# Fitting a small binder to 3-dehydroquinate dehydratase

The surface this binder covers on bacterial 3-dehydroquinate dehydratase includes a short beta strand, the loops around it and the sides of nearby helices. It offers a mix of backbone groups, oily side chains and charges.

Target sequence: MAKRTGAPRRKVLVINGPNLNLLGPREPQIYGKHTLDDIRVLLEQRFPDIHFDFFQSNHEGGIVDHVQAAMDGSYAGVVLNPGAYTHYSYAIRDAVAALPVPVIEVHLSNIFAREAFRSLSVIAPVCRGTIAGLGATGYILAVTALLKGESKGKRSR

Starting binder, 67 residues: MKRKPKYILKYEDGTEVPLYAHPDYPNTRVPDLDIPEDEDIKGEDFFDESSDFDVPGEIISLVKVED

Here is the predicted structure of the unmutated complex.
Amino acid sequence: MAKRTGAPRRKVLVINGPNLNLLGPREPQIYGKHTLDDIRVLLEQRFPDIHFDFFQSNHEGGIVDHVQAAMDGSYAGVVLNPGAYTHYSYAIRDAVAALPVPVIEVHLSNIFAREAFRSLSVIAPVCRGTIAGLGATGYILAVTALLKGESKGKRSR
Amino acid sequence: MKRKPKYILKYEDGTEVPLYAHPDYPNTRVPDLDIPEDEDIKGEDFFDESSDFDVPGEIISLVKVED
């Protein structure tokens, strides 16, 4: 659904899980060179009419709490990179499943082409979609998907 | 036996990156997927159509590959 001139700014929530605050010097061959601040700048430049709220937490409960910030339906959707919690956290999965707005899961690396345990996502089944292995570009694509999907009314309740 | 991509991501430098759906997570878009095509790929397209980007110096388009 396209936004009309003069409409309130649409909001997108971006949540990054454990160790993502160490992006940049850590394993740039796998995760790319972009820091979370670089990703924020890219998103704000590409989507100047969107208000972004950004959070990062190493704590499962912190991620759950921030996911729950979208319960009031004020966000167009959530971009979620749950880090290693992707593989284990049913608490985050349940929080995502409860949201009235869509979630796009993002991974900087291609988790589906790595170790066997990294190819499992307990989060993906409750998300509208998952984008992995594109570095910072994955976040841009995720927001694109959230803005397009809003016009279809395809959210699960 | 290469899996047909769902989209092609095009960069300003001419690089093209094919994006695939993972058969166990059909609502995924990932590069470099080496999985046999005989698996069921179901899921909703969350990119309904091709998109152009205005990201200076990096990507220019995401092009849907026809089925």

All structures and effects here come from comparing computed models, not from measurement. Each candidate makes substitutions in the best binder so far, the parent sequence, and they carry forward only if it beats that parent.

## The binder's fourth strand

What do asparagine in place of Phe53, leucine in place of Val55 and lysine in place of Leu62 do to affinity? The starting binder has no reliable position on the target, so its contacts are unknown.

Prediction: They reduce it. This candidate cannot be placed reliably either, leaving no contacts to explain the decline.

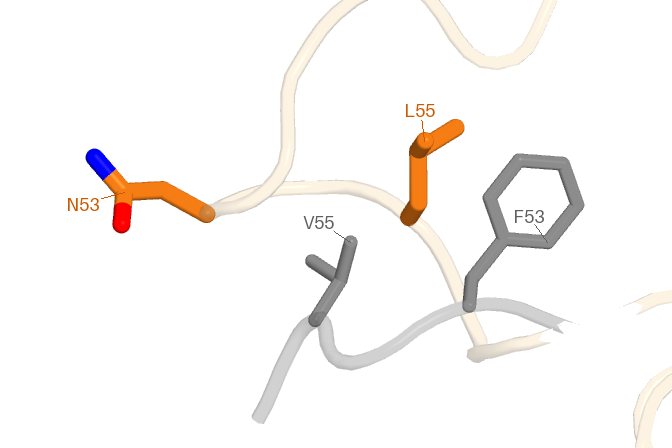
Asparagine for Phe53 and leucine for Val55, with the old binder overlaid on the new pose; old side chains are gray, new ones orange and target residues blue, though none is near enough to draw here. Throughout, dashed lines are the polar contacts of just the one model drawn; the text follows the consensus of the predictions, so the two can differ.

With phenylalanine in place of Ser51, whose contacts are likewise unknown, does the binder hold on as well as before?

Prediction: Yes, and far better. It now adopts a defined position, with Phe51 against the target's Thr144. The large ring probably anchors it to this helix as serine could not. This candidate becomes the parent sequence.

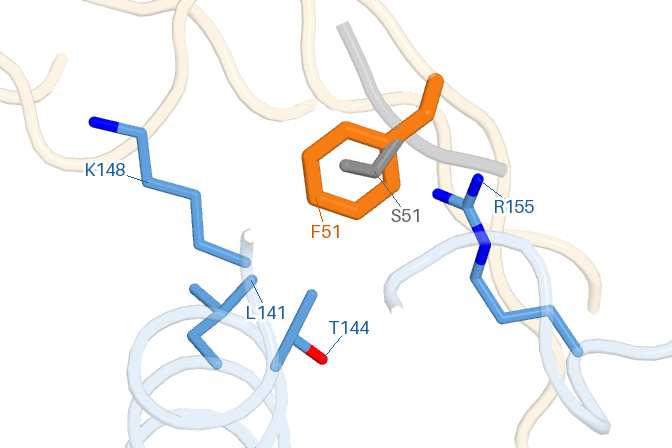
Phenylalanine for Ser51, near target Leu141, Thr144 and Lys148.

## The binder's loops

Do lysine in place of Tyr25, alanine in place of Pro31 and aspartate in place of Pro56 damage binding? Tyr25 touches target Phe112, Ser121, Ala124 and Pro125 and hydrogen-bonds to Ser121's backbone. Pro31 rests on target Gly133 and Leu134, its backbone bonding to Asn110, while Pro56 meets target Leu42.

Prediction: They do; binding suffers greatly. Lys25 retains only Phe112. Ala31 keeps proline's contacts and adds a backbone bond to target Ala132, and Asp56 bonds to target His34. Losing tyrosine looks costly, though this candidate alone cannot assign blame.

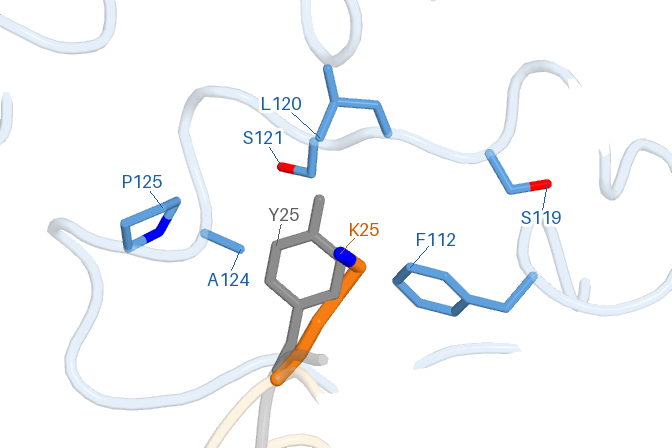
Lysine for Tyr25, near target Phe112, Ser121, Ala124 and Pro125.

How would the binder fare with serine in place of Pro31 and alanine in place of Phe46? Pro31 meets target Asn110, Gly133 and Leu134, and Phe46 covers the target strand from Gly129 to Ile131.

Prediction: Likely far worse than the parent sequence. No dependable arrangement emerges. Stripping a large hydrophobic ring from the interface is a plausible cause, but a more flexible loop at position 31 could contribute.

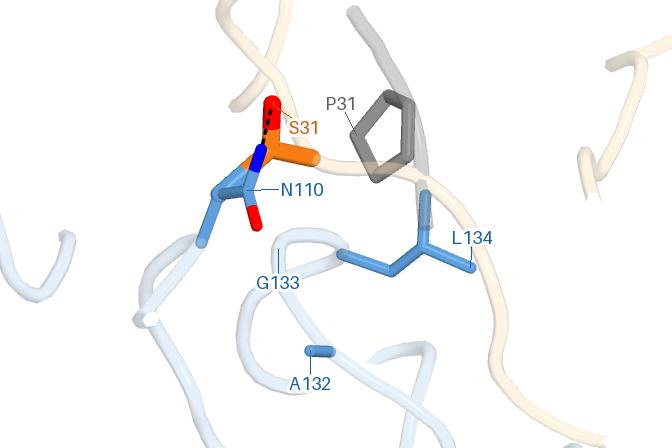
Serine for Pro31, near target Asn110, Gly133 and Leu134.

Could aspartate in place of Pro56 alone, changing the residue that touches target Leu42, cost the binder some grip?

Prediction: No, the grip stays about the same. Asp56 trades that contact for a hydrogen bond to target His34. Among other shifts, binder Glu44 gains a salt bridge to target Arg128. The parent sequence stays, and suspicion for the earlier triple substitution's decline moves toward positions 25 and 31.

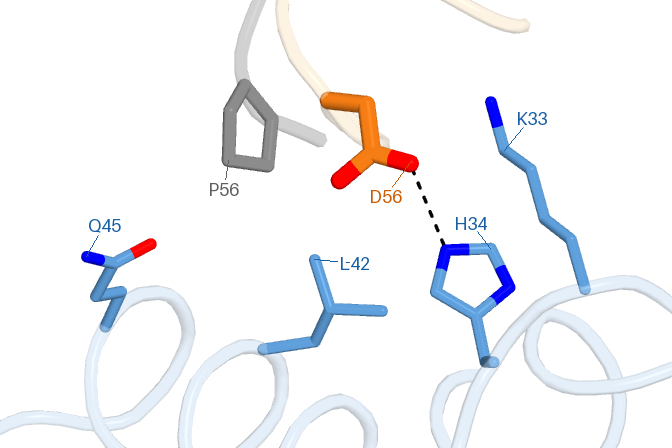
Aspartate for Pro56, near target His34 and Leu42.

## The paired strands and their hydrophobic neighbors

What happens to affinity with serine in place of Thr28, leucine in place of Arg29 and glutamate in place of Asp54? Thr28 touches target Phe112 and Thr130, Arg29 pairs its backbone with target Thr130 and Ala132, and Asp54 grazes target Arg46.

Prediction: It rises. Ser28 keeps only Thr130, Leu29 preserves the pairing and Glu54 remains peripheral. Elsewhere, binder Phe46 reaches target Ala145 and binder Phe51 reaches target Leu141, suggesting a closer fit against the helix. No single substitution can take the credit, and all three enter the parent sequence.

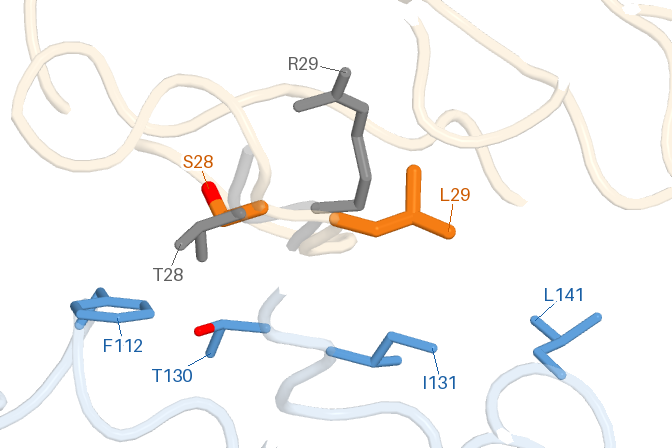
Leucine for Arg29 and serine for Thr28, near target Phe112, Thr130 and Ile131.

Does the binder hold on as well with isoleucine in place of Phe47, whose ring lies against target Leu141, Thr144 and Ala145?

Prediction: No, it holds on much less well. Ile47 loses Thr144, and binder Leu62 loses target Leu141, despite new contacts elsewhere. Hydrophobicity alone seems insufficient here, and the ring's breadth probably matters.

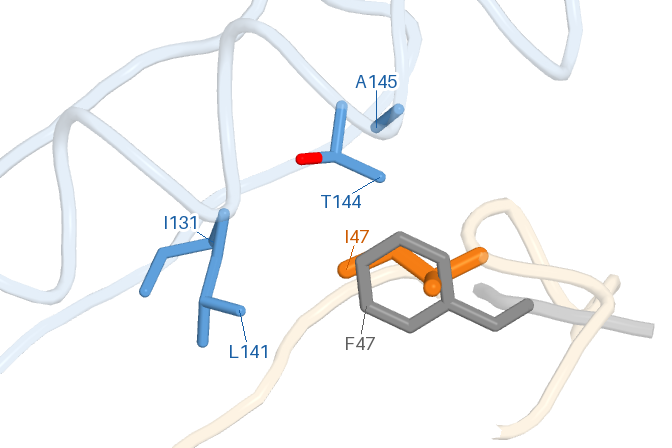
Isoleucine for Phe47, near target Leu141, Thr144 and Ala145.

Binder Leu9 sits against target Leu134. Does lysine in place of Leu9 harm binding?

Prediction: It does, severely. Lys9 hardly reaches Leu134. A charged group is probably unwelcome in this oily spot, where it could disturb the interface or the binder's own fold.

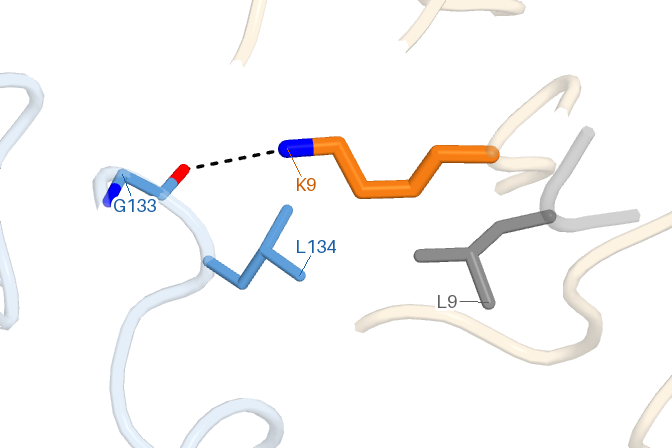
Lysine for Leu9, near target Gly133 and Leu134.

Were the binder to carry histidine in place of Leu19, leucine in place of Asp32 and threonine in place of Phe51, how would it fare? Leu19 touches target Leu134, Asp32 skims target Asn110, and Phe51 covers target Leu141, Thr144 and Lys148.

Prediction: Likely much worse than the parent sequence. The binder no longer settles into a trustworthy position. This fits an anchoring role for Phe51, although the other substitutions may share responsibility.

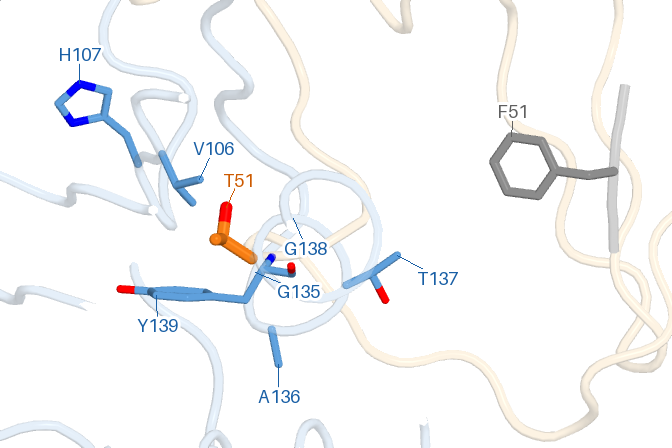
Threonine for Phe51, with the candidate overlaid on the earlier design's pose, near target Val106, His107 and Thr137.

## Around target Phe112 and the nearby helix

Could lysine in place of Tyr25, on its own, weaken the grip? In this parent, the tyrosine touches target Phe112, Ser121 and Ala124 and hydrogen-bonds to Ser121's backbone.

Prediction: Yes, the grip loosens. Only the Phe112 contact survives. Tyrosine combines a flat packing surface with a well-placed hydroxyl, and flexible lysine apparently cannot reproduce that combination.

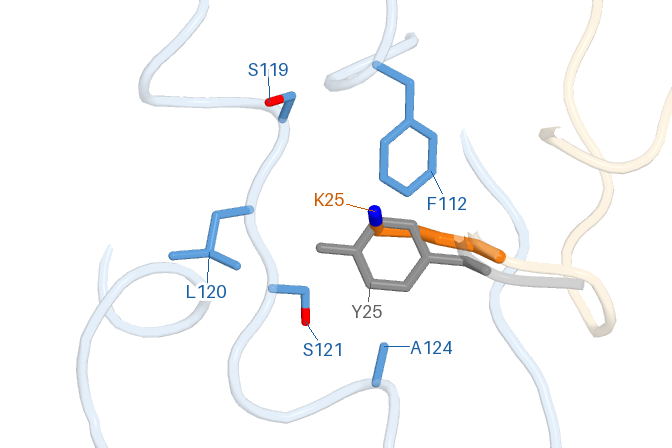
Lysine for Tyr25, near target Phe112, Ser121 and Ala124.

What does glycine in place of Phe47 do to affinity, given that the ring touches target Leu141, Thr144 and Ala145?

Prediction: It reduces it sharply, and the binder's placement becomes uncertain. Glycine removes the side chain and frees the backbone. Together with the isoleucine result, this suggests that the position needs a large ring.

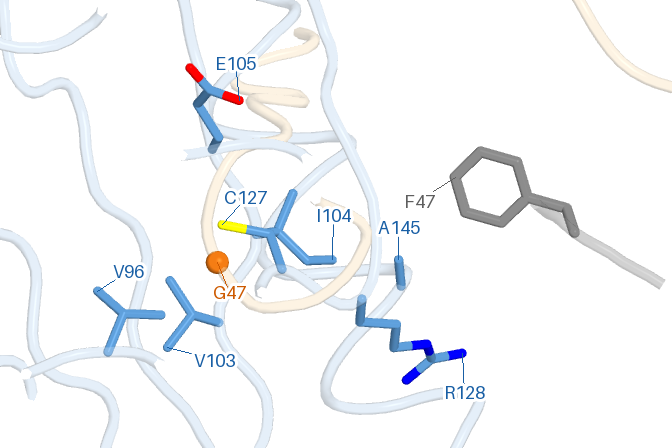
Glycine for Phe47, with the candidate overlaid on the earlier design's pose, near target Ile104, Arg128 and Ala145.

Is the hold as good with phenylalanine in place of both His22 and Leu29, plus serine in place of Val30? His22 touches target Phe112, Leu29 pairs with the backbone of target Thr130 and Ala132, and Val30 contacts target Phe112 and Ala132.

Prediction: No, it is weaker. Phe22 keeps its contact, and Phe29 adds packing against target Ile131, Leu134 and Leu141. Ser30 gives up Phe112 and hydrogen-bonds to target Asn110. The added contacts may not repay lost hydrophobic cover or the cost of accommodating a bulky ring.

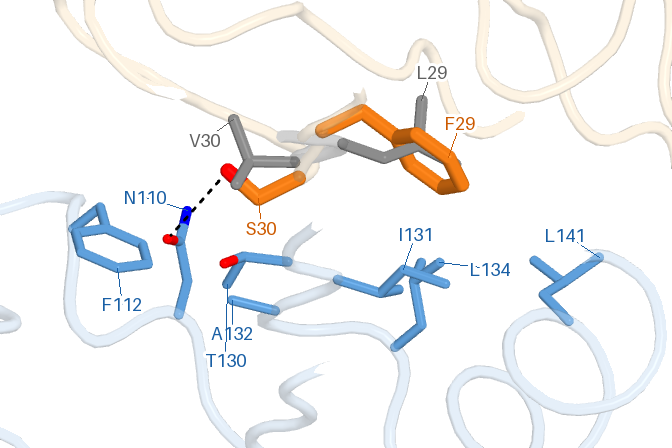
Phenylalanine for Leu29 and serine for Val30, near target Asn110, Phe112, Ile131 and Leu134.

Binder Glu54 only brushes target Arg46. Does phenylalanine in place of Glu54 damage binding?

Prediction: It doesn't; binding is about level. Phe54 stays just as marginal, while binder Phe46 loses target Ala145. Neither charge nor ring seems to contribute much from this position, and the parent sequence keeps glutamate.

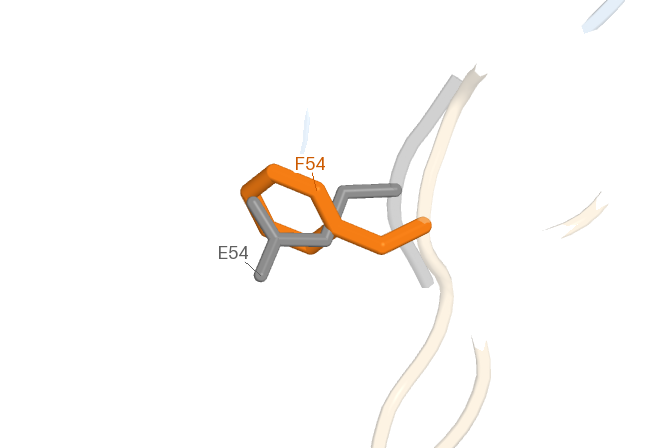
Phenylalanine for Glu54, with no target residue near enough to draw.

How would a candidate fare with isoleucine in place of Tyr25 and tyrosine in place of both Phe46 and Phe53? Tyr25 meets target Phe112, Ser121 and Ala124; Phe46 meets target Ile104, Gly129, Ile131 and Ala145; and Phe53 meets target Thr137, Ile140 and Leu141.

Prediction: Likely far worse than the parent sequence. Ile25 touches target Phe112 and Thr130 but loses the Ser121 hydrogen bond. Tyr46 retains only Gly129 and Ile131, and Tyr53 touches target Arg46 and Ile140. The added hydroxyls may suit these oily sites poorly, but their effect cannot be separated from that of Ile25.

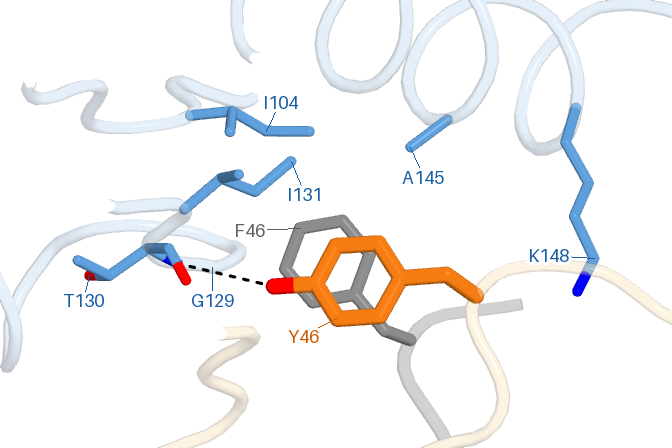
Tyrosine for Phe46, near target Ile104, Gly129, Ile131 and Ala145.

## Along the target strand to Leu134

Could phenylalanine in place of Leu29, with no other substitution, cost some grip? Leu29's backbone bonds to target Thr130 and Ala132.

Prediction: Yes, the grip loosens greatly. Those bonds persist, and binder Asn27 and Val30 even gain contacts, so the contacts do not explain the loss. The ring's extra packing in the earlier combination does not recur.

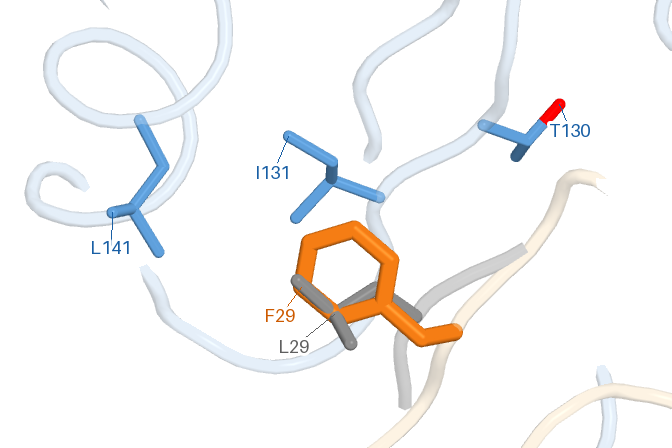
Phenylalanine for Leu29, near target Thr130, Ile131 and Leu141.

What do glycine in place of Leu9, isoleucine in place of Tyr25 and phenylalanine in place of Leu29 do to affinity? The old residues meet the target at Leu134, the Phe112 patch and the strand backbone, respectively.

Prediction: They lower it greatly, leaving no credible bound arrangement. Phe29 is already costly alone, and the other substitutions may compound the damage.

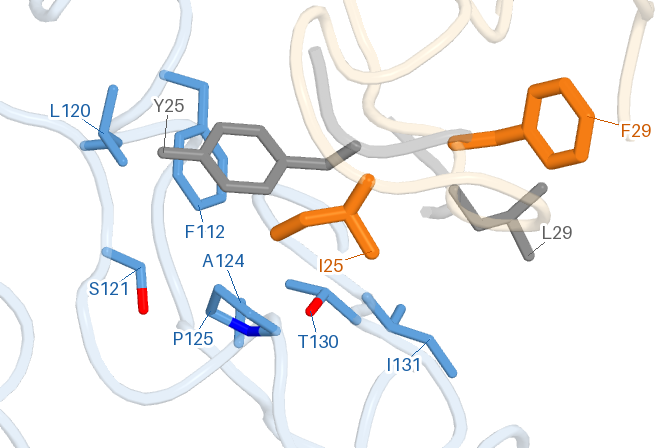
Isoleucine for Tyr25 and phenylalanine for Leu29, near target Phe112, Ser121 and Thr130.

Does the binder still hold on as well with valine in place of Leu9, a partner of target Leu134?

Prediction: Yes, about as well. Val9 makes no consistent contact with the target, so that touch appears dispensable. Lysine's penalty therefore more likely reflects its charge or length than a missing contact. The parent sequence retains leucine.

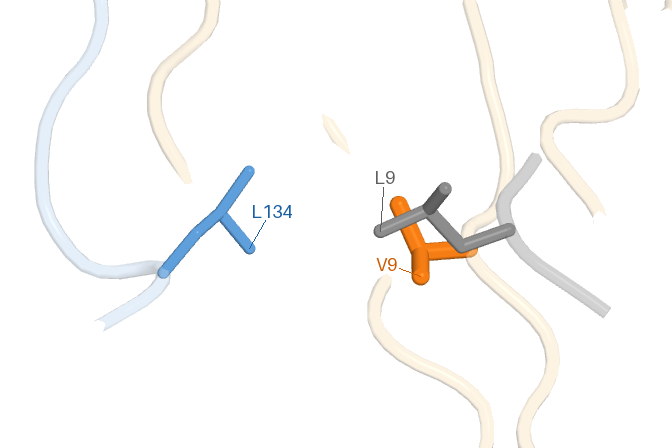
Valine for Leu9, near target Leu134.

Is binding harmed by glutamine in place of Leu29, isoleucine in place of Val30 and methionine in place of Phe53? Leu29 pairs with target Thr130 and Ala132, Val30 touches target Phe112 and Ala132, and Phe53 covers target Thr137, Ile140 and Leu141.

Prediction: It is; binding suffers. Met53 keeps the ring's partners, but Gln29 loses the backbone bond to Ala132 and Ile30 no longer touches that residue. Frayed strand pairing is a plausible cause, though no substitution is isolated.

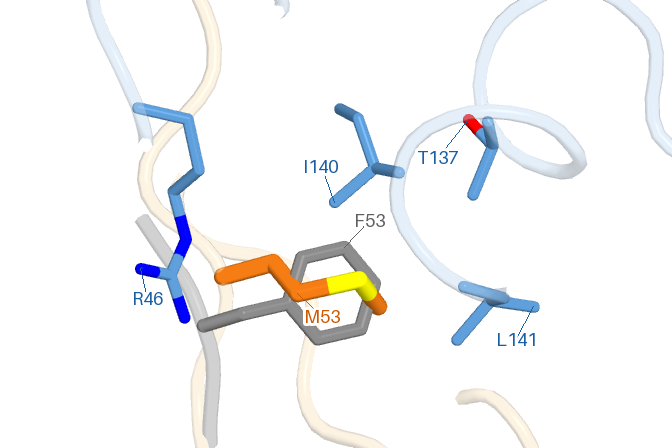
Methionine for Phe53, near target Thr137, Ile140 and Leu141.

## The rim near target His34

Could tyrosine in place of Asp52 and aspartate in place of Pro56 loosen the grip? Asp52 grazes target Arg46, and Pro56 rests on target Leu42.

Prediction: No, the grip tightens. Tyr52 still only grazes Arg46, Asp56 hydrogen-bonds to target His34, and binder Val55 takes over the Leu42 contact. Asp56 alone is neutral in an earlier parent, which points toward Tyr52 or the combination, though tyrosine's contacts offer no explanation. Both substitutions carry forward.

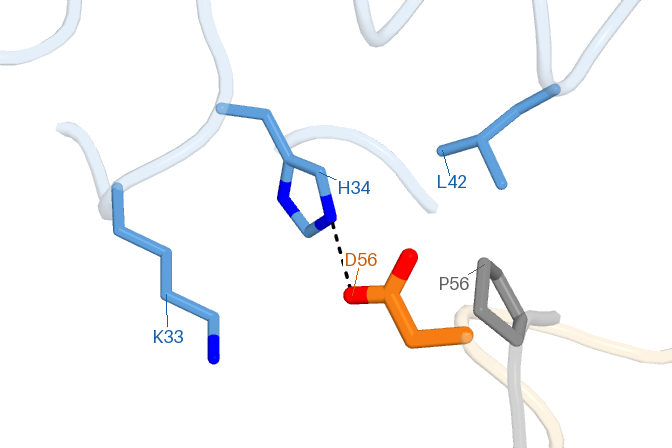
Aspartate for Pro56, with the old binder overlaid on the new pose, near target Lys33, His34 and Leu42.

## The whole interface

The best design carries Ser28, Leu29, Phe51, Tyr52, Glu54 and Asp56, and is predicted to bind far better than the start.

Its sequence: MKRKPKYILKYEDGTEVPLYAHPDYPNSLVPDLDIPEDEDIKGEDFFDESFYFEVDGEIISLVKVED

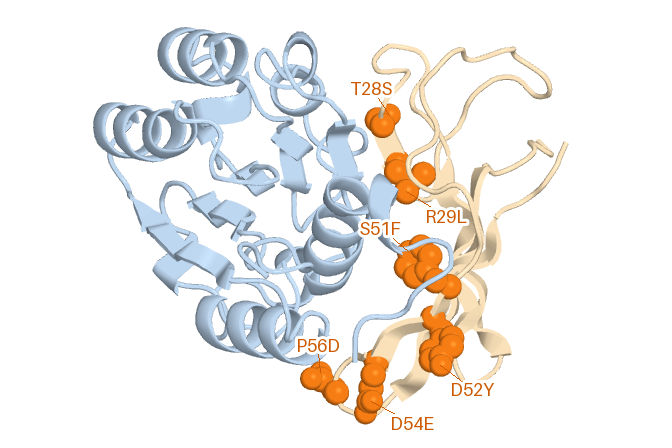
The final complex, with the target pale blue, the binder pale orange and side chains that differ from the start as orange spheres.

The predictions favor a binder that pairs its backbone with target Thr130 and Ala132, here through Asn27 and Leu29, and surrounds that pairing with hydrophobic side chains. Against the target helix bearing Leu141 and Thr144, they favor phenylalanine at binder positions 47 and 51. Beside target Phe112 and Ser121, they favor tyrosine at binder position 25, which both packs and hydrogen-bonds. Single substitutions support each of these ring choices, while the case for binder Val30, Phe46 and Phe53 rests on contacts and combined changes.

Binder position 9 accepts leucine or valine, and the peripheral positions 54 and 56 tolerate quite different chemistry. The predictions argue against lysine at 9 or 25, phenylalanine at 29, and smaller side chains in place of the rings at 47 and 51.